Design review of a nanobody against a Petrachloros mirabilis pentapeptide repeat protein

The target was a pentapeptide repeat-containing protein from Petrachloros mirabilis, possibly a single domain of it, with this sequence: MPDASIFPFALPQRQPGPLATSPLQRLRESNQCPGCNLQGANLRDASLTRADLRNADLRNADLRNADLRDANLAGATLTGAQLSGTIMPDGLVHP

The site lay toward its C-terminal end, where loops offered exposed backbone beside a small hydrophobic patch. All structures and binding outcomes here were computed, and none came from an assay.

The starting nanobody, numbered sequentially rather than by an antibody scheme, was: QVQLVESGGGLVQPGGSLRLSCAASGSISSFSVVGWYRQAPGEQRESVASMIGGDLKFYADSVKGRFTISRDNAKNTVALQMNSLKPEDTAVYYCHAPGRLGGRAVHYWGQGTQVTVSS

Structure prediction before any mutation:
């Protein structure tokens, strides 16, 4: 079996810093981000039950396999979001 | 506090069309999801089509390409245009929106409108 140990390890991706609360960090900490700019955010597998996301900008966000049961998405924009496997606010799983 | 009222059901031949409408007493734009479910005799209620957030639409695989959901915020209505109807589309169709009341999750349902597709 070829040994891949001679290739560089994958480096960790940059994470939002703790010095300023990003919209994504605020959402993770409080489950509330109304009106937030979450465009392109990585929310794959996120637990967002009952989250307040009213009027949030979720365009092109990765929400695959996220749990949005009972989340408030009133006014949110989701064009281009990836929703495969997401549990939607009504409890349905989207393909 | 919110009432949903469906209309537009009826009897139609296979291949025909019907347009369902759902009128809301509250602001339909304030719901996270608003859409249509159906229930055939002896079956569980199933999702047909929904408007998600302000801009996204979802359809069950069984109706893709035949049904179109649309929303008219000025008239506070959601419509379901049903084309190329088949006998298996026979069901009571319900308008539905999840919501919140006093911090609790609630579900608003209309009383339903019968669609019958029969040759």
């Amino acid at each position: 079996m070829p040994d891949a140990s001679i290739f560089p390890f994958a480096l960790p991706q940059r994470q939002p810093g703790p010095l300023a609360t990003s919209p994504l960090q605020r959402l993770r900490e409080s489950n509330q981000c109304p009106g937030c700019n979450l465009q392109g955010a990585n929310l794959r597998d996120a637990s967002l039950t009952r989250a307040d996301l009213r009027n949030a900008d979720l365009r092109n966000a990765d929400l695959r396999n996220a749990d949005l049961r009972d989340a408030n998405l009133a006014g949110a924009t989701l064009t281009g979001a990836q929703l495969s496997g997401t549990i939607m606010p009504d409890g349905l799983v989207h393909p | 506090q919110v009432q949903l009222v469906e209309s537009g059901g009826g009897l139609v031949q296979p291949g025909g069309s019907l347009r369902l409408s759902c009128a809301a007493s509250g602001s339909i734009s304030s719901f996270s999801v608003v859409g249509w479910y159906r229930q055939a005799p002896g079956e569980q209620r199933e999702s047909v089509a929904s408007m998600i957030g302000g801009d996204l639409k979802f359809y069950a695989d069984s109706v893709k390409g035949r049904f179109t959901i649309s929303r008219d915020n000025a008239k506070n209505t959601v419509a379901l245009q049903m084309n190329s109807l088949k006998p298996e589309d026979t069901a009571v169709y319900y308008c539905h929106a999840p919501g919140r009341l006093g911090g609790r999750a609630v579900h608003y349902w209309g009383q339903g409108t019968q669609v019958t597709v029969s040759s």

In CDR1, S32 hydrogen-bonded to the backbone of target A71 and L73. CDR2 ran along target A76 to T79 and reached target M88 and H94, while CDR3 met target D70 and D90. Each design was made from the best one so far, called the baseline, and substitutions always refer to the nanobody.

The first design combined F31M and V33T in CDR1, and predicted binding was down. Position 31 still only grazed target A74, and T33 lay against target P89 as the valine had. The contacts did not explain the loss, and neither substitution was kept.

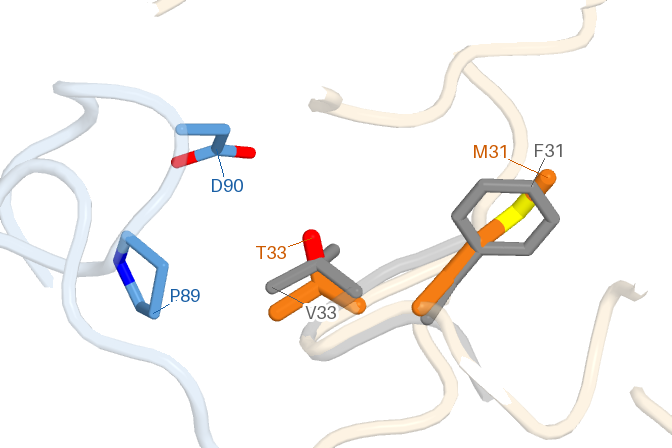
V33T and F31M are shown near target P89 and D90, with old side chains gray, new ones orange and target residues blue. These views use one predicted model apiece and draw its polar contacts as dashes; the text counts only contacts that most of the models share.

S32Y, G54Y and H107R together seemed to diminish predicted affinity greatly. Beforehand, S32 had bonded to the target backbone, G54 had made a backbone hydrogen bond with target A76, and H107 had brushed target D90. The variant could not be placed reliably. Tyrosines may have been too bulky for two such close approaches, though no substitution could be blamed individually.

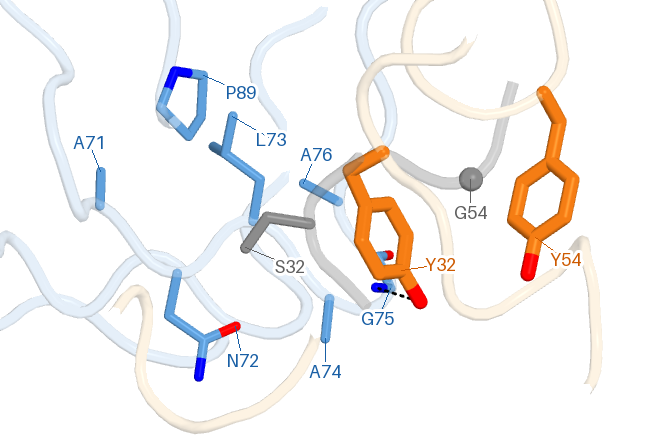
S32Y and G54Y are shown with target A71 to A76 and P89.

As a result of D55S, computed affinity decreased sharply. In CDR2, D55 had hydrogen-bonded to the backbone of target L78 and T79 and to the T79 side chain. With serine, no dependable binding mode emerged, suggesting that the starting design relied on that network.

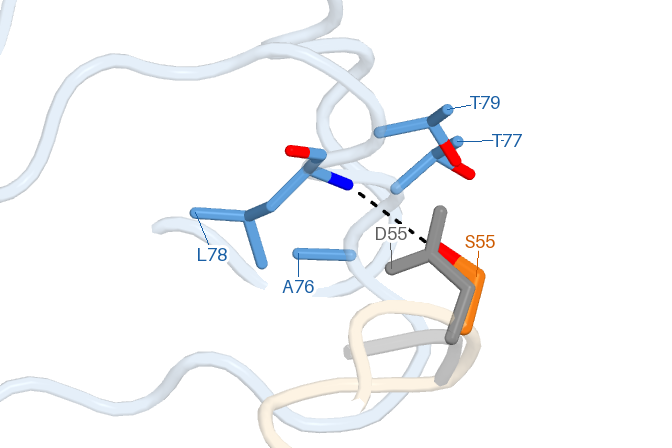
D55S is shown beside target A76 to T79.

Versus the baseline, a design with S30R and D55E was predicted to bind far worse. S30 had only skimmed target A74, whereas D55 was closely engaged. Glutamate kept the charge but may have overshot the hydrogen-bond partners. The complex was too uncertain to confirm this or to clear the arginine.

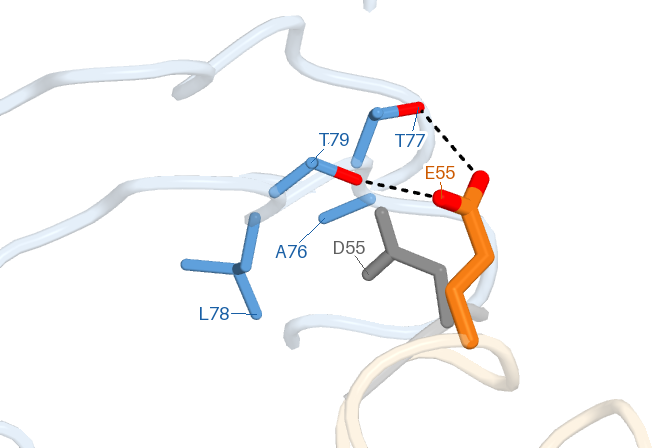
D55E is shown with target A76 to T79.

With L56R and A105G in place, the baseline was expected to be outperformed as a binder. In CDR2, L56 had simply rested on target L78. Arginine kept that contact, reached target L83 and hydrogen-bonded to the backbone of target L78 and A81, as suits a long side chain tipped with donors. In CDR3, glycine gave up most of alanine's contact with target D70. The arginine looked the likelier contributor, and both were carried into the new baseline.

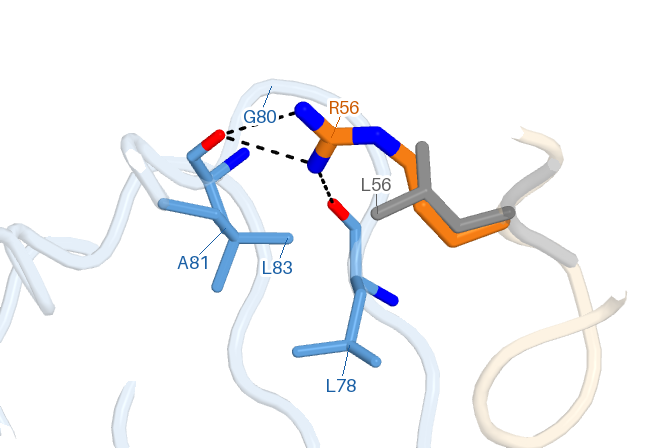
L56R is shown among target L78, G80, A81 and L83.

The call for D55L with F58L was that predicted binding was far down. Leucine could not reproduce the side-chain hydrogen bonds of D55 to target L78 and T79, and position 58 lost the aromatic ring that had lain against target H94. Either could have mattered, as the model settled on no clear arrangement.

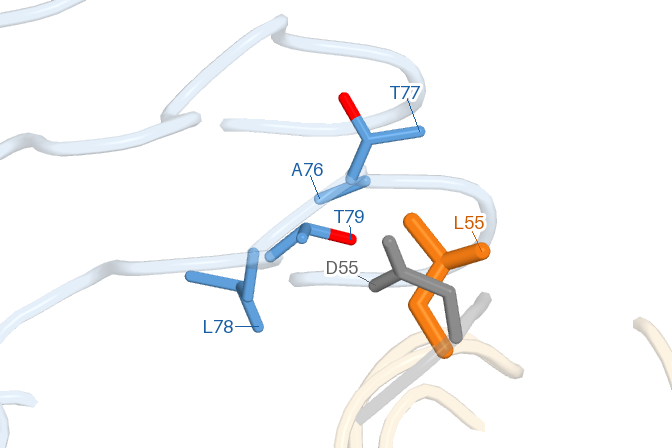
D55L is laid onto the earlier design's pose beside target A76 to T79.

R56V seemed to diminish modelled affinity severely. Valine still touched target L78 but lost both backbone hydrogen bonds and the reach to target L83. A new contact between binder V33 and target D90 did not compensate. This single substitution supported the value of arginine, which stayed.

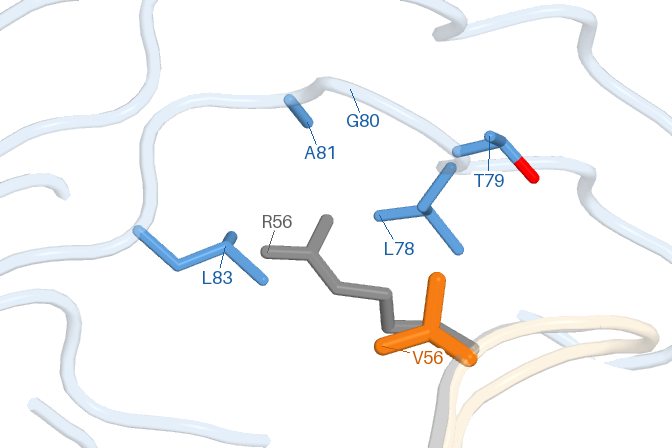
R56V is shown with target L78 to A81 and L83.

As a result of S32D and D55S, predicted affinity fell steeply, and the nanobody's placement became uncertain. The hydroxyl of S32 had bonded to the backbone of target A71 and L73, and aspartate would be a poor partner for any carbonyls there. However, D55S had already been damaging alone, so the cost of S32D could not be separated.

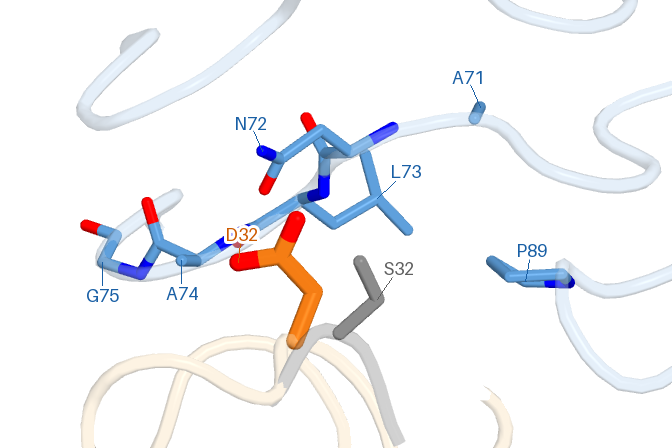
S32D is laid onto the earlier design's pose near target A71 to G75 and P89.

Versus the baseline, the combination of D55S, P98S and G105Y was predicted to bind better. S55 kept only the hydrogen bond to the backbone of target L78, and S98 largely withdrew from target P89 and D90. Y105 now spread across target D70, P89 and D90, where glycine had offered almost nothing. Binder V33 gained contact with target D90 and binder R100 with target N72, while framework Y37 left target L92. The broader CDR3 contact plausibly made the aspartate at 55 dispensable. All three substitutions entered the baseline.

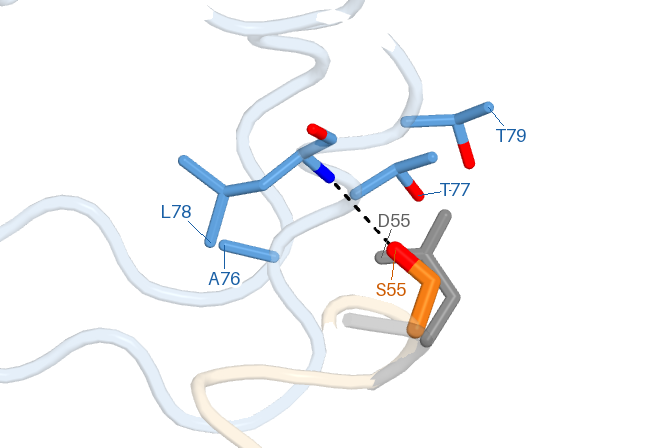
D55S is shown against target A76 to T79.

With S29P and S55T introduced, the baseline was expected to remain much the better binder. S29 had been at the fringe of target A74 and G75, and S55 had bonded to target L78. Proline may have distorted CDR1, or threonine's extra methyl may have crowded CDR2, but there was no trustworthy complex to decide between them.

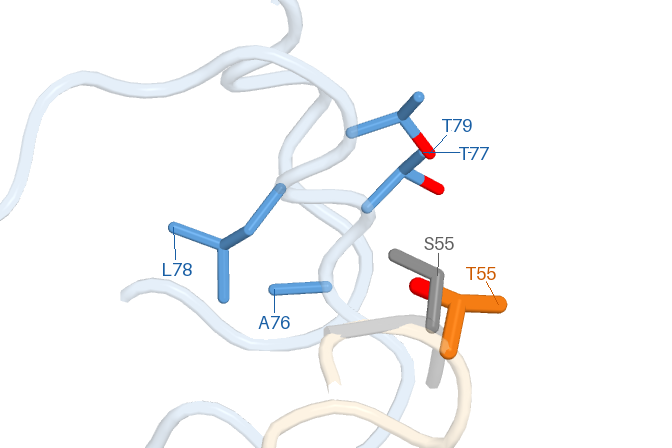
S55T is laid onto the earlier design's pose beside target A76 to T79.

For V33Y with R100Y, the computed call was that binding was far down. V33 had fitted against target P89 and D90, while R100 had lain along target R50 and D70 to N72, bonding to the D70 backbone. No convincing pose remained. Rigid rings may have been poor replacements for a compact side chain and a flexible one.

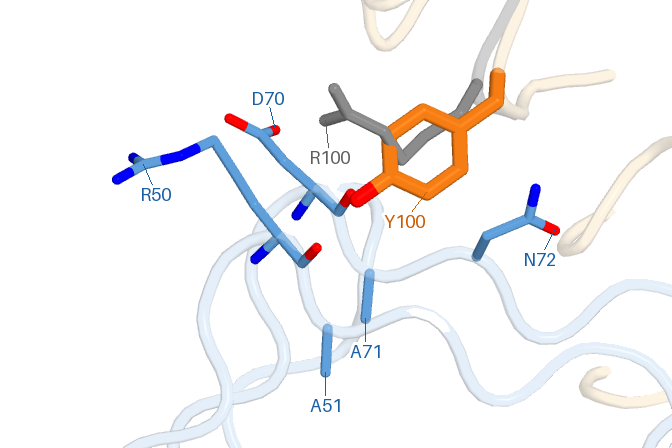
R100Y is laid onto the earlier design's pose near target R50, A51 and D70 to N72.

S98I and Y105W seemed to weaken predicted affinity greatly and left the binding mode unresolved. S98 had been just within reach of target D90, which Y105 also contacted along with target D70 and P89. Enlarging both side chains may have overfilled that corner.

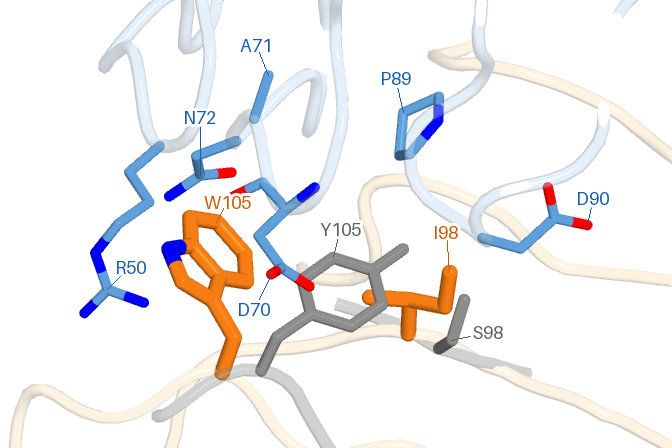
Y105W and S98I are shown with target R50, D70 to N72, P89 and D90.

As a result of S29I and S55V, modelled affinity dropped heavily, with no reliable placement. Isoleucine added bulk near target A74 and G75, and valine removed the hydroxyl next to target L78. Both designs with a beta-branched residue at 55 had thus fared badly, but both had also altered position 29.

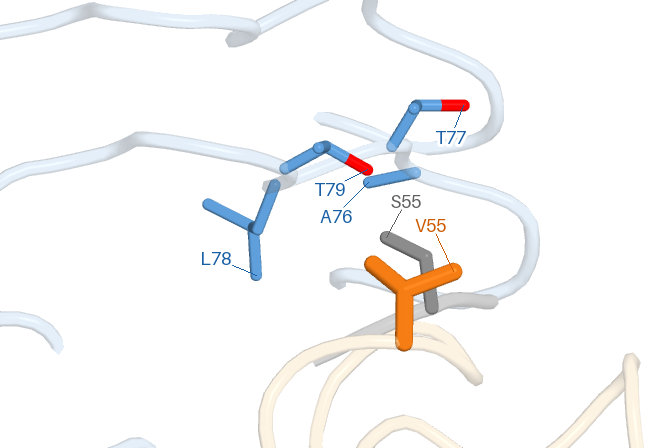
S55V is shown beside target A76 to T79.

Versus the baseline, G54N with K57P was computed to bind better. Glycine had made a backbone hydrogen bond with target A76. Asparagine instead touched target T77 and bonded to the backbone of target L78 and T79 and to the T79 side chain, much as binder D55 once had. Position 57 made no lasting contact either way, though proline may have stiffened CDR2.

Elsewhere, binder S29 gained a backbone bond with target G75, V33 reached target M88 and framework S47 met target L92, while binder R56 lost its hold on target L78 and A81. The pair was carried forward, with the credit undivided.

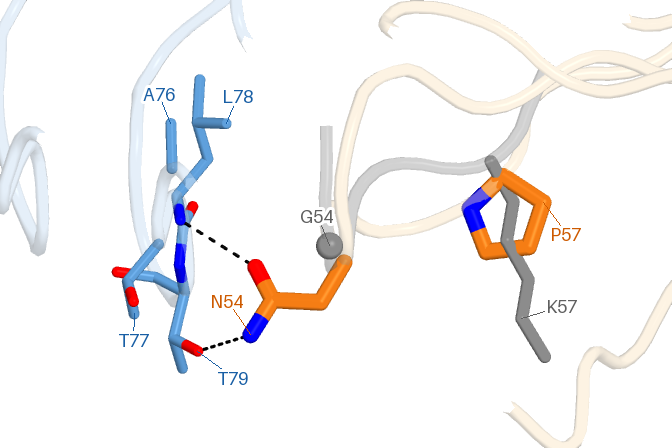
G54N and K57P are shown near target A76 to T79, with the old binder laid onto the new pose.

Once S50G was made, the baseline was predicted to be outperformed. This CDR2 serine had scarcely reached target M88 and L92, and glycine made no steady contact, so the benefit was probably indirect, perhaps through a resettling of the loop. Binder N54 traded contact with target T77 for target G75 and a backbone bond with target A76, and binder R56 regained its bond to target L78. The recent contacts of S29 with target G75 and V33 with target M88 disappeared. S50G joined the baseline.

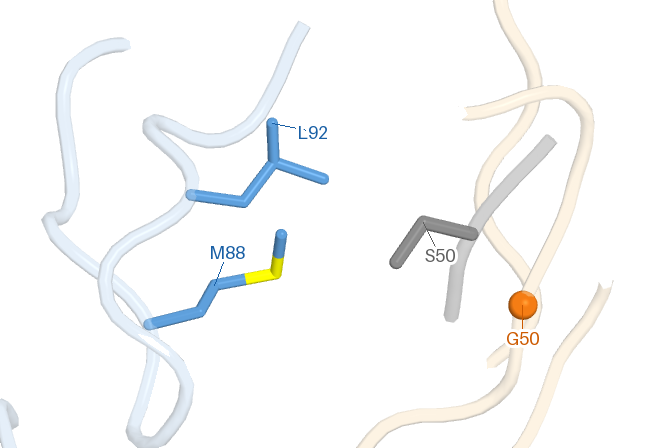
S50G is shown with target M88 and L92.

The call for S32L, R100H and Y105T was that expected binding was far down. Leucine lacked the hydroxyl that had suited target A71 and L73, histidine lacked arginine's reach toward the target D70 backbone, and threonine offered target P89 and D90 less surface than tyrosine. The resulting complex was too doubtful to apportion the loss.

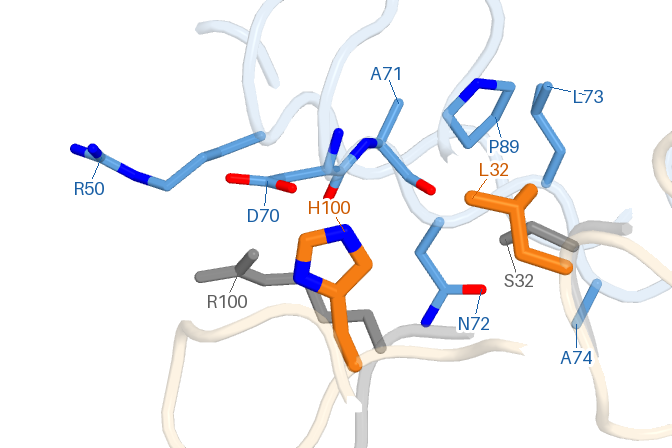
S32L and R100H are laid onto the earlier design's pose near target R50, D70 to A74 and P89.

S32L with I52V seemed to diminish computed affinity greatly, and no firm pose was found. Besides removing the hydroxyl at 32, this design shortened a side chain that had nestled against target L73, M88 and P89. Every replacement of S32 had accompanied a large loss, although none was made alone.

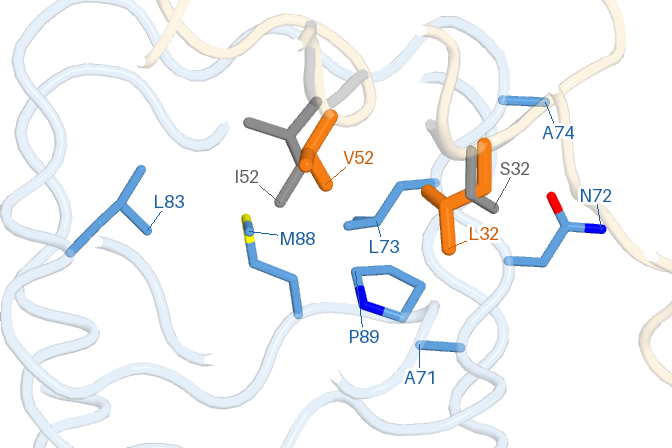
S32L and I52V are laid onto the earlier design's pose near target A71 to A74, L83, M88 and P89.

As a result of Y105P, predicted affinity decreased greatly. Proline kept contact with target D70 but not with target P89 or D90, and binder V33 also lost target D90. This isolated the importance of position 105, probably through the ring's coverage, though proline may also have bent CDR3. Tyrosine was retained.

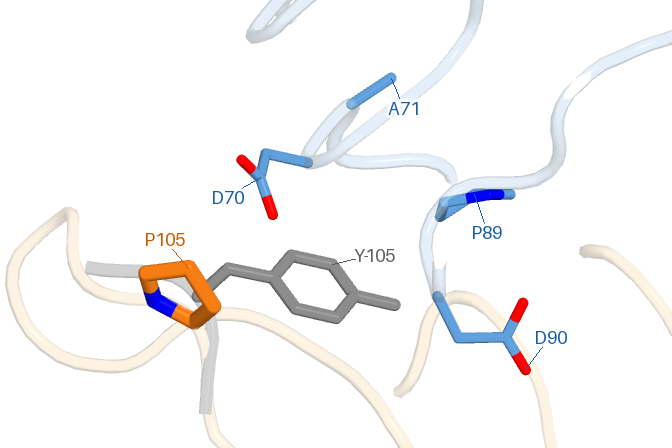
Y105P is shown with target D70, A71, P89 and D90.

Versus the baseline, S98Q was predicted to bind far worse and could not be positioned with confidence. Serine had hardly touched target D90, so lost contacts did not explain the result. Glutamine, like isoleucine earlier, may have needed more room than the compact serine or proline.

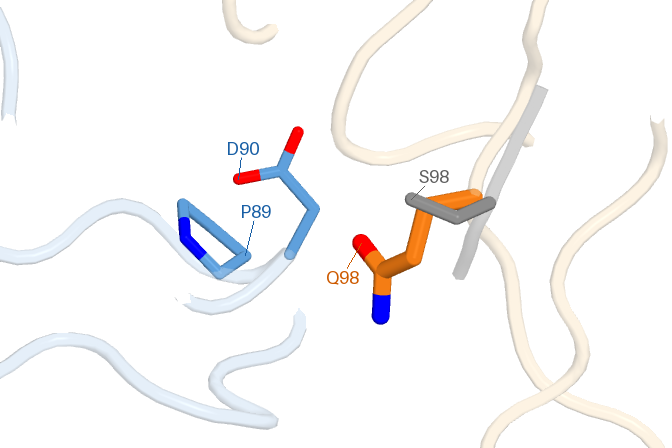
S98Q is shown near target P89 and D90.

The best design was therefore the one that added S50G, and it was predicted to bind far better than the start. It carried S50G, G54N, D55S, L56R, K57P, P98S and A105Y, giving this sequence: QVQLVESGGGLVQPGGSLRLSCAASGSISSFSVVGWYRQAPGEQRESVAGMIGNSRPFYADSVKGRFTISRDNAKNTVALQMNSLKPEDTAVYYCHASGRLGGRYVHYWGQGTQVTVSS

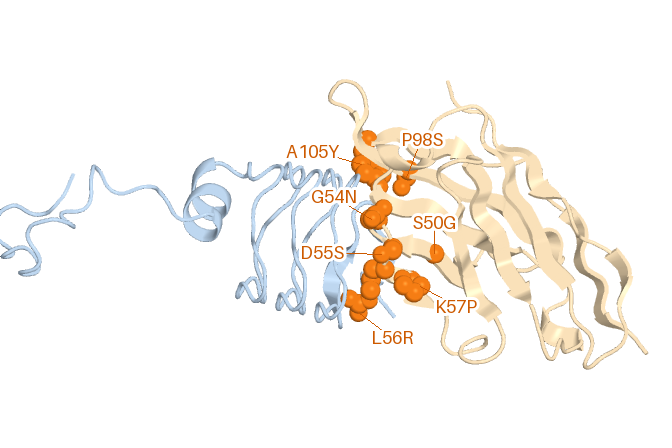
The whole final complex is shown with the target pale blue, the binder pale orange and side chains that differ from the start as orange spheres.

Overall, the predictions favored a binder that hydrogen-bonded to this target's exposed loop backbone. That meant a small hydroxyl at 32 for target A71 and L73, asparagine at 54 alongside target G75 and A76, and arginine at 56 for target L78 and A81. Arginine at 100 bonded to the target D70 backbone despite the like charge of target R50 nearby. Around target M88 to P95, the predictions favored aliphatic side chains at 33 and 52 and aromatic ones at 58 and 105. Single substitutions gave the clearest support for binder R56, Y105, G50 and a compact residue at 98.

The predictions argued against shortening 56 or removing the aromatic ring at 105 and, less certainly, against bulk or charge at 32, a large ring at 33 or 54, and beta-branching at 55. They tolerated the loss of binder D55 only when CDR3 gained contact in the same design.